# Shaping a nanobody interface on ribosomal protein bS6

A tyrosine in a loop is the landmark of this site on the small ribosomal subunit protein bS6 from Spirochaetota. The starting binder, a 119-residue nanobody, gathered around that tyrosine and reached across the neighboring strands. All structures and binding outcomes here were computed, and none was measured in an experiment.

Target sequence: MTKYEMMIVFDEDELAFDQCKEFLYTTLKNSDVKITEEKDMGMKDLAYEINRKKRGHYYLLNIEADSKKLLDVQKLFKISKCVLRYINLNAEE

Starting nanobody: QVQLVESGGGLVQAGGSLRLSCAASGYIRGIYAMGWYRQAPGKERELVAGIYLFDGDTYYADSVKGRFTISRDNAKNTVYLQMNSLKPEDTAVYYCAATDFRRPDGYYWGQGTQVTVSS

Predicted structure:
Amino acid sequence: MTKYEMMIVFDEDELAFDQCKEFLYTTLKNSDVKITEEKDMGMKDLAYEINRKKRGHYYLLNIEADSKKLLDVQKLFKISKCVLRYINLNAEE
Amino acid sequence: QVQLVESGGGLVQAGGSLRLSCAASGYIRGIYAMGWYRQAPGKERELVAGIYLFDGDTYYADSVKGRFTISRDNAKNTVYLQMNSLKPEDTAVYYCAATDFRRPDGYYWGQGTQVTVSS
Repeated sequence: MTKYEMMIVFDEDELAFDQCKEFLYTTLKNSDVKITEEKDMGMKDLAYEINRKKRGHYYLLNIEADSKKLLDVQKLFKISKCVLRYINLNAEE
Repeated sequence: QVQLVESGGGLVQAGGSLRLSCAASGYIRGIYAMGWYRQAPGKERELVAGIYLFDGDTYYADSVKGRFTISRDNAKNTVYLQMNSLKPEDTAVYYCAATDFRRPDGYYWGQGTQVTVSS
């Protein structure tokens, strides 16, 4: 189990925020990811426009996860309509 | 703290090219986006180009599309702006900017580098 800092930017235009949060929690739980801290940062401007979208809902997490299982989570994020952008940083490096 | 150092500015004739560099140092682990802004005398600072560091997605202002290319070298924590087909209206101070995903509404700024395009 390794500590990570995760940032997710949700696309609320495609699905409601509550649906995107449920997707996040279910996906993390199914991969045995432990959430140690979370912060809803709210709607904010993107640093630069993505797919003609200028804003997203920023959600910040501290997690503990197995690195192989976290790869499976990232694959699901890549195909989800909920996720505009995600970052996972190893907090122990 | 994060420090950004620009280089590569100078005087060039219209139609010419310049390549700007921005080297990032300090506590850079959370820097997820970097880009270039410019400010001509008497004008507001405007976004020129940006890049997201983890996936490489880019953005360009309409005024520079097709002429400018932003790129990165992760091994050196450096972002580049290749400026081709330069016009006198590109004359400005060019500033490197960076943002940390933990504070997405704050920017780190470099000191700027002058680009002057003569006709």

Numbering runs sequentially along each chain and follows no antibody scheme. In the starting model, binder A33, L47, Y52 and Y59 surrounded the tyrosine, target Y48, while the backbone of binder M34 and G35 hydrogen-bonded to it. Binder F54 and F101 covered a hydrophobic strand surface around target I87 and L89, and salt bridges reached target E5, K44 and R85. Each design below was built on the best one so far, the incumbent, and compared with it.

## The strand surface and its charged borders

When I51M/P104V was introduced, the prediction was much looser binding. Binder I51 in CDR2 had only grazed target Y48, whereas P104 in CDR3 had rested against target M41, K44 and Y58. The variant could not be placed reliably, so its contacts are unknown. Losing proline's backbone constraint may have unsettled CDR3, but the two mutations were not separated.

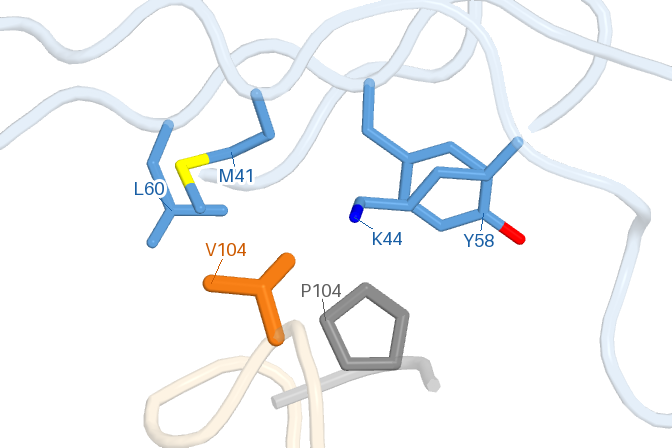
P104V near target M41, K44, Y58 and L60, with the old side chain in gray, the new one in orange and target residues in blue. Only one of the repeated predictions is pictured each time, with dashes for its possible hydrogen bonds; some don't hold up in repeat predictions, and the text doesn't count them.

In silico, the Y32D/Y107S variant's affinity improved over the incumbent. Binder Y32 in CDR1 had lain against target M7 and I87. The aspartate kept the I87 contact and formed a salt bridge with target R85, while binder S107 gave up the tyrosine's faint touch on target A47. Elsewhere, binder D57 lost its own bridge to R85, F101 slipped off target E5, and P104 off target K44. The new charge pair is a plausible source of the gain, though this design did not isolate it. Both mutations were carried forward.

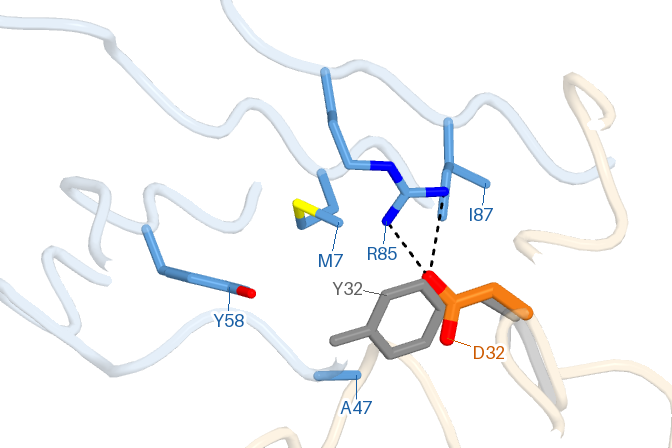
Y32D among target M7, A47, Y58, R85 and I87.

Against the incumbent, R102I/D105P was predicted to lose heavily on binding. Binder R102 had formed a salt bridge with target E5, and binder D105 with target K44. Their uncharged replacements only brushed those partners, and binder P104 came away from target M41 and Y58. These complementary charges probably helped hold CDR3 against the strands, although the added proline could also have distorted the loop.

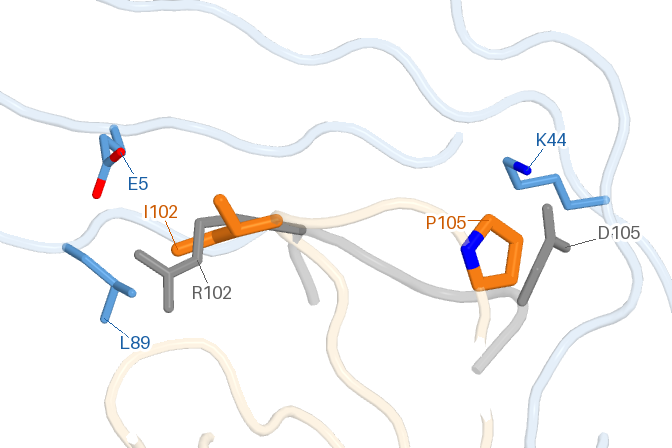
R102I/D105P with target E5, K44 and L89.

## The tyrosine loop and its surroundings

Once D57I was introduced, the modelled interaction between binder and target strengthened. Binder D57 in CDR2, no longer paired with target R85, had made only marginal contact with target I50. Isoleucine settled against that side chain. A branched hydrocarbon suits such a neighbor better than a carboxylate, which is costly to strip of water, and that likely explains the gain. This design became the incumbent.

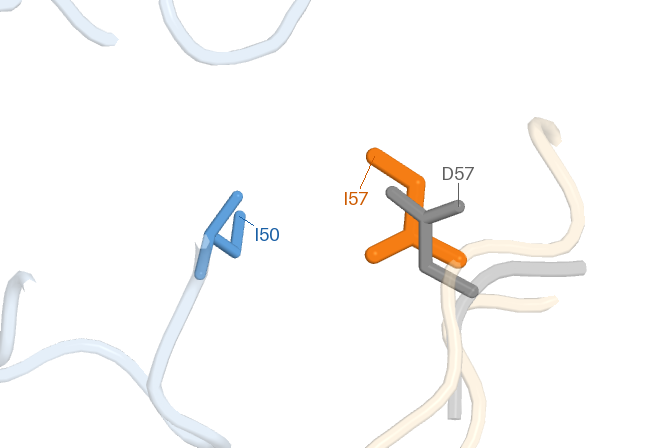
D57I beside target I50.

As a result of D32Y/G35L/Y59L/T99W, much of the predicted affinity was lost. In the incumbent, binder D32 had paired with target R85, the G35 backbone had hydrogen-bonded to target Y48, Y59 had lain against target Y48 and E49, and T99 had skimmed target A47. No dependable complex emerged for the variant. Extra bulk near the tyrosine loop and removal of the charge pair are both reasonable suspects.

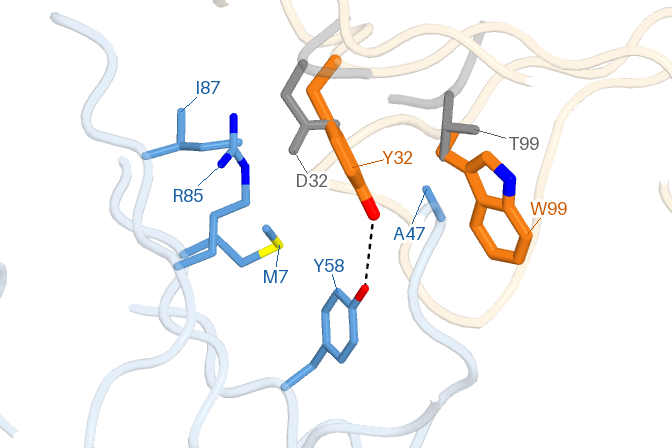
D32Y and T99W with target M7, A47, Y58, R85 and I87.

T99N weakened predicted binding to the target. Binder T99 in CDR3 had been just within reach of target A47, and the asparagine lightly touched both A47 and Y48. Farther along the loop, binder D105 stopped packing against target K44. Exchanging a branched side chain for a longer amide may have shifted CDR3, but the local contacts offer little explanation. The incumbent kept its threonine.

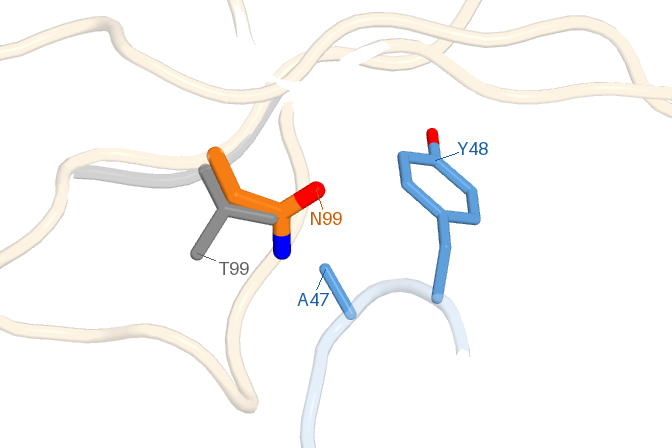
T99N next to target A47 and Y48.

When D32F/G35H/F54Y/Y59F was introduced, computed binding became far looser. Binder D32 could no longer offer a charge to target R85, and G35, whose backbone had bonded to target Y48, acquired a ring. Binder F54, previously on target I87 and L89, gained a hydroxyl, while Y59, previously on target Y48 and E49, lost one. The variant had no trustworthy placement. It shared changes at binder positions 32, 35 and 59 with the earlier quadruple mutant, which casts suspicion on them without singling one out.

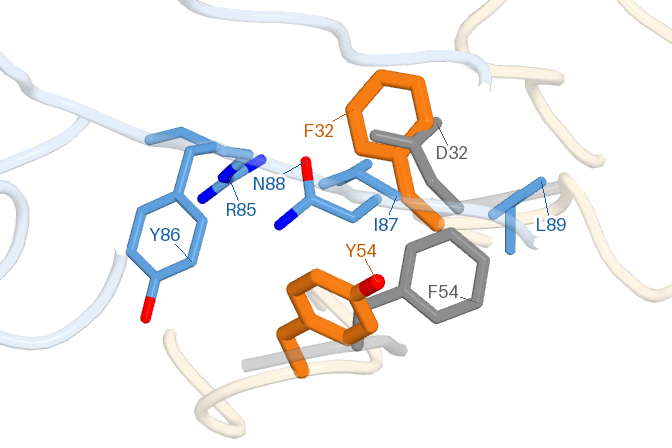
D32F and F54Y along target R85, Y86, I87, N88 and L89.

In silico, the A33N/G50Y/Y59R/P104A variant's affinity declined sharply relative to the incumbent. Binder A33 and Y59 had pressed against target Y48, with binder G50 at its fringe, and P104 had originally sat by target M41, K44 and Y58. The new arrangement was too uncertain to interpret. Small residues often matter because they leave room for a partner's side chain, so enlarging binder positions 33 and 50 may have crowded out the target tyrosine.

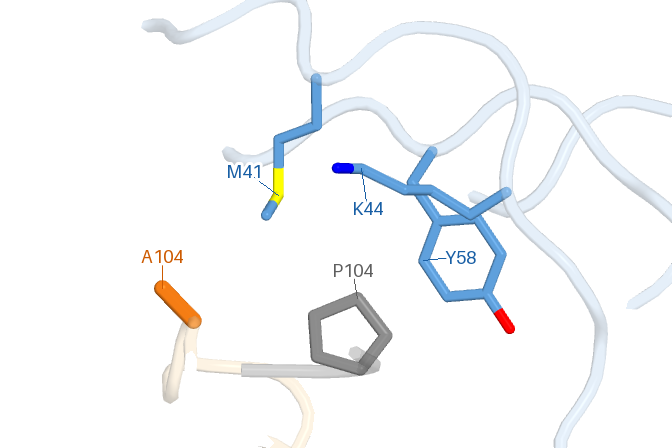
P104A, with the variant laid onto the earlier design's pose, near target M41, K44 and Y58.

## Around target R85 and I50

Against the incumbent, D32I was a predicted loser on binding by a wide margin. The isoleucine still met target I87 but could not replace the salt bridge to target R85. Binder M34 also lost its backbone hydrogen bond to target Y48, and I57 left target I50. New packing of binder T99 on target A47 and F101 on target E5 did not compensate. As a single mutation, this showed the aspartate's value in the model, most likely through its charge.

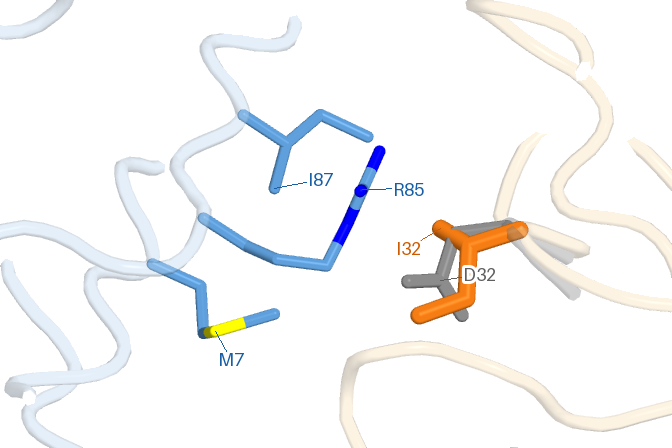
D32I with target M7, R85 and I87.

Once D32L was introduced, the modelled interaction weakened greatly. Leucine merely brushed target R85 and kept neither the salt bridge nor the packing on target I87. Binder R29 gained contact with target E93, but I57 again parted from target I50. Leucine is close to aspartate in shape, so the result suggests that filling this space was no substitute for pairing with the arginine.

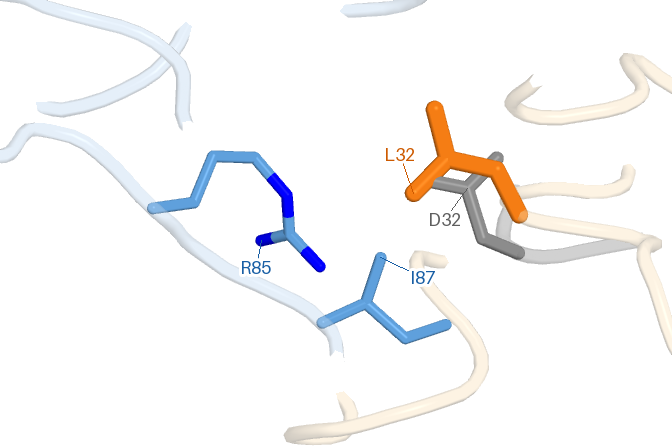
D32L with target R85 and I87.

As a result of G50S/I57L, computed affinity toward the target fell steeply. Binder G50 had bordered target Y48, and binder I57 had leaned on target I50. Both substitutions look mild, yet the variant found no convincing bound position. Even a serine may be too large beside the target tyrosine, or leucine's different branching may fit poorly, and this pair could not distinguish the two.

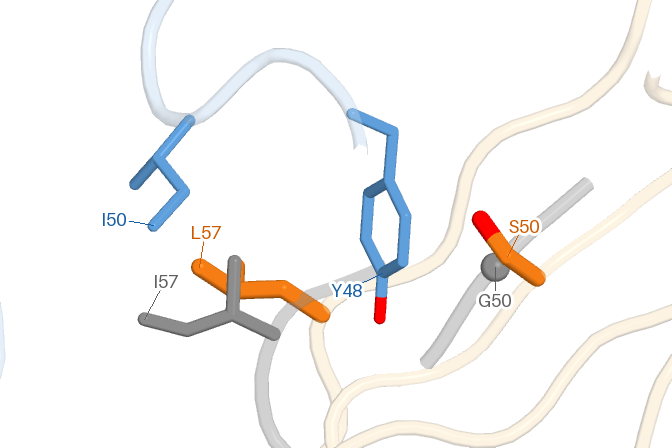
G50S/I57L beside target Y48 and I50.

## The rim of the interface

R103Y left predicted binding to the target essentially unchanged. Neither the arginine nor the tyrosine made a lasting contact with the target, although this CDR3 position lies between binder R102 and P104, which both did. That lack of a partner probably explains why so large a chemical change was tolerated. The incumbent stayed as it was.

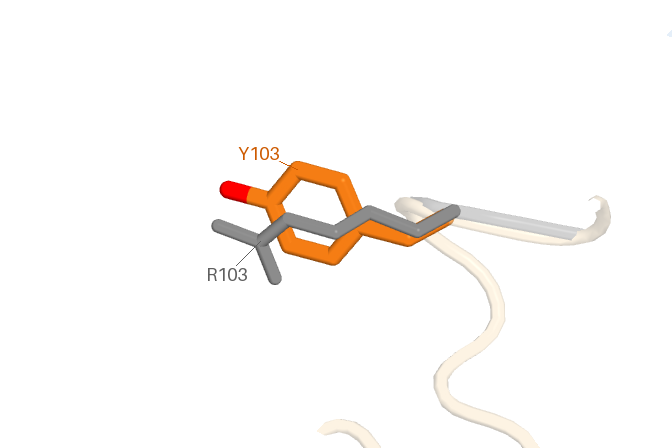
R103Y, with no target residue close enough to be drawn.

When I28T/T99N/R103Y/S107Y was introduced, the prediction was tighter binding. Binder positions 28 and 103 had no stable target contact before or after. N99 grazed target A47 as threonine had, and the restored Y107 regained its light touch there. The clearer changes came elsewhere: binder R29 hydrogen-bonded to the backbone of target E93, and F101 returned to target E5.

Alone, T99N had been unfavorable and R103Y neutral, so the benefit may have come from I28T, S107Y or the combination, perhaps through subtle repositioning of the loops. The mutated residues' own contacts do not explain it. All four were carried forward.

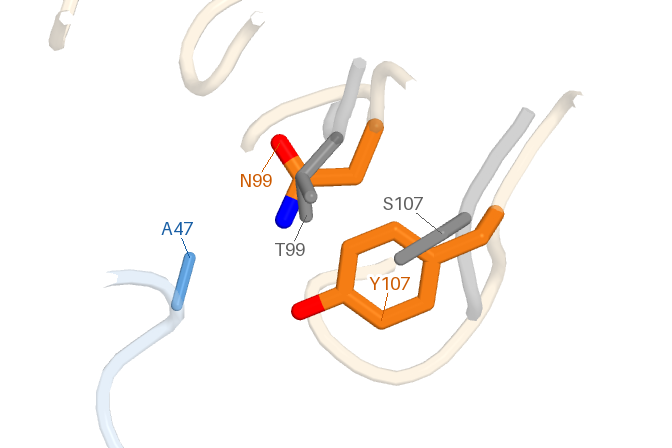
T99N and S107Y near target A47.

## The hydrophobic patch and its edge

In silico, the F101V variant's affinity declined relative to the new incumbent. The binder's phenylalanine had spanned target E5, M7, I87 and L89, whereas valine reached only M7 and I87. Binder F54 also lost target L89, and R29 exchanged its hydrogen bond to target E93 for a salt bridge with target E5. Binder R102 picked up contact with L89 without making up the difference. This broad patch appears to need reach as well as hydrophobicity.

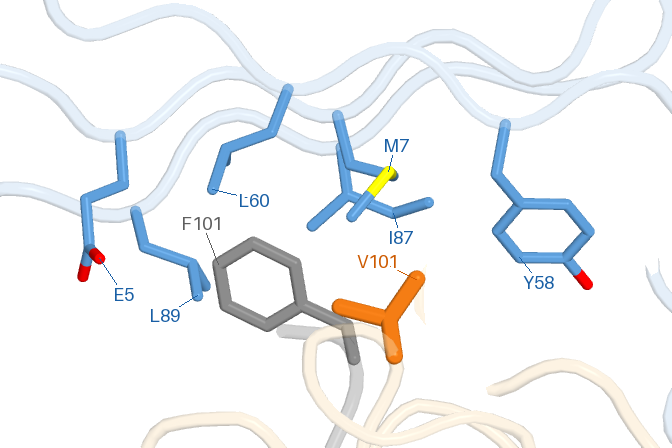
F101V among target E5, M7, Y58, L60, I87 and L89.

Against the incumbent, F54P/I57F/A97P/F101L was expected to lose badly on binding. Binder F54 and F101 had both covered target I87 and L89, but their replacements held no steady contact, and the nanobody adopted a different pose. Binder position 57 moved from target I50 to target D72, K75 and L76, and position 97 from the edge of target Y48 to target K81. Removing both aromatic rings may have released the original site, although the new prolines could also have reshaped the loops.

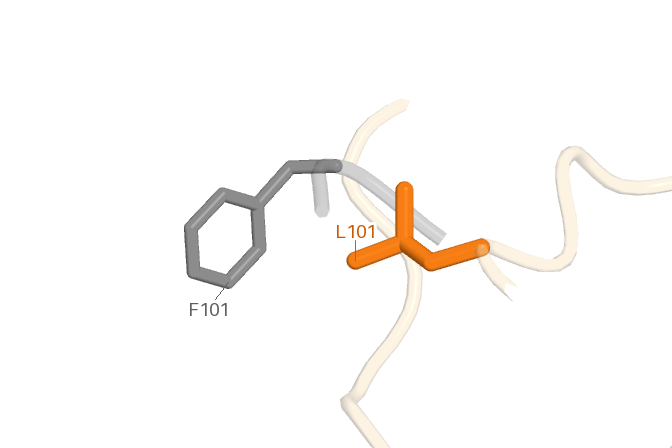
F101L, with the old binder laid onto the new pose and no target residue close enough to be drawn.

D55S greatly weakened predicted binding to the target. Binder D55 in CDR2 had formed a salt bridge with target R85, and the shorter, neutral serine found no lasting partner. The losses spread, as binder F54 left target L89, I57 left target I50, and F101 left target E5. Binder D32 evidently could not stand in for D55, whose charge pair may also have positioned the nearby hydrophobic residues. The mutation was not kept.

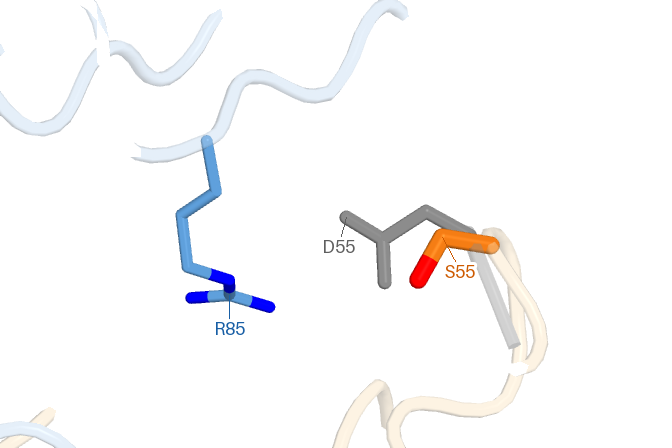
D55S beside target R85.

## The interface as a whole

The best design overall was the incumbent produced by I28T/T99N/R103Y/S107Y. It differed from the start by I28T/Y32D/D57I/T99N/R103Y, since position 107 had returned to tyrosine. Its predicted binding was far better than the starting nanobody's, and its interface was modelled with confidence.

Final nanobody: QVQLVESGGGLVQAGGSLRLSCAASGYTRGIDAMGWYRQAPGKERELVAGIYLFDGITYYADSVKGRFTISRDNAKNTVYLQMNSLKPEDTAVYYCAANDFRYPDGYYWGQGTQVTVSS

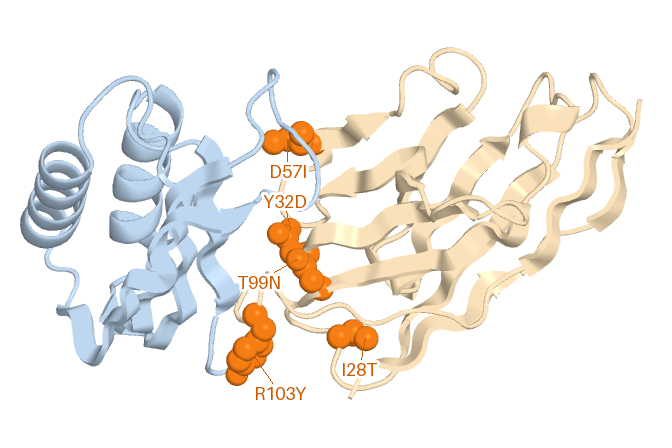
The whole final complex, with the target in pale blue, the binder in pale orange and the side chains that differ from the start as orange spheres.

The predictions favor a binder that offers target R85 an aspartate at both positions 32 and 55, target I50 an isoleucine at position 57, and the target's M7, I87 and L89 patch a broad aromatic side chain at position 101. Single mutations support each of these preferences. Contacts and combined mutations give less direct support for keeping binder F54 on the same patch, R102 and D105 opposite target E5 and K44, and proline at position 104.

Around target Y48, the favored arrangement has small binder residues at positions 33, 35 and 50, backbone hydrogen bonds from M34 and G35, and walls formed by L47, Y52 and Y59, though M34, L47 and Y52 were never varied. Binder position 103 appears tolerant of change. The predictions argue against neutralizing the aspartates that face target R85, shrinking the aromatic cover on the strands and, more tentatively, adding bulk where the target's tyrosine sits.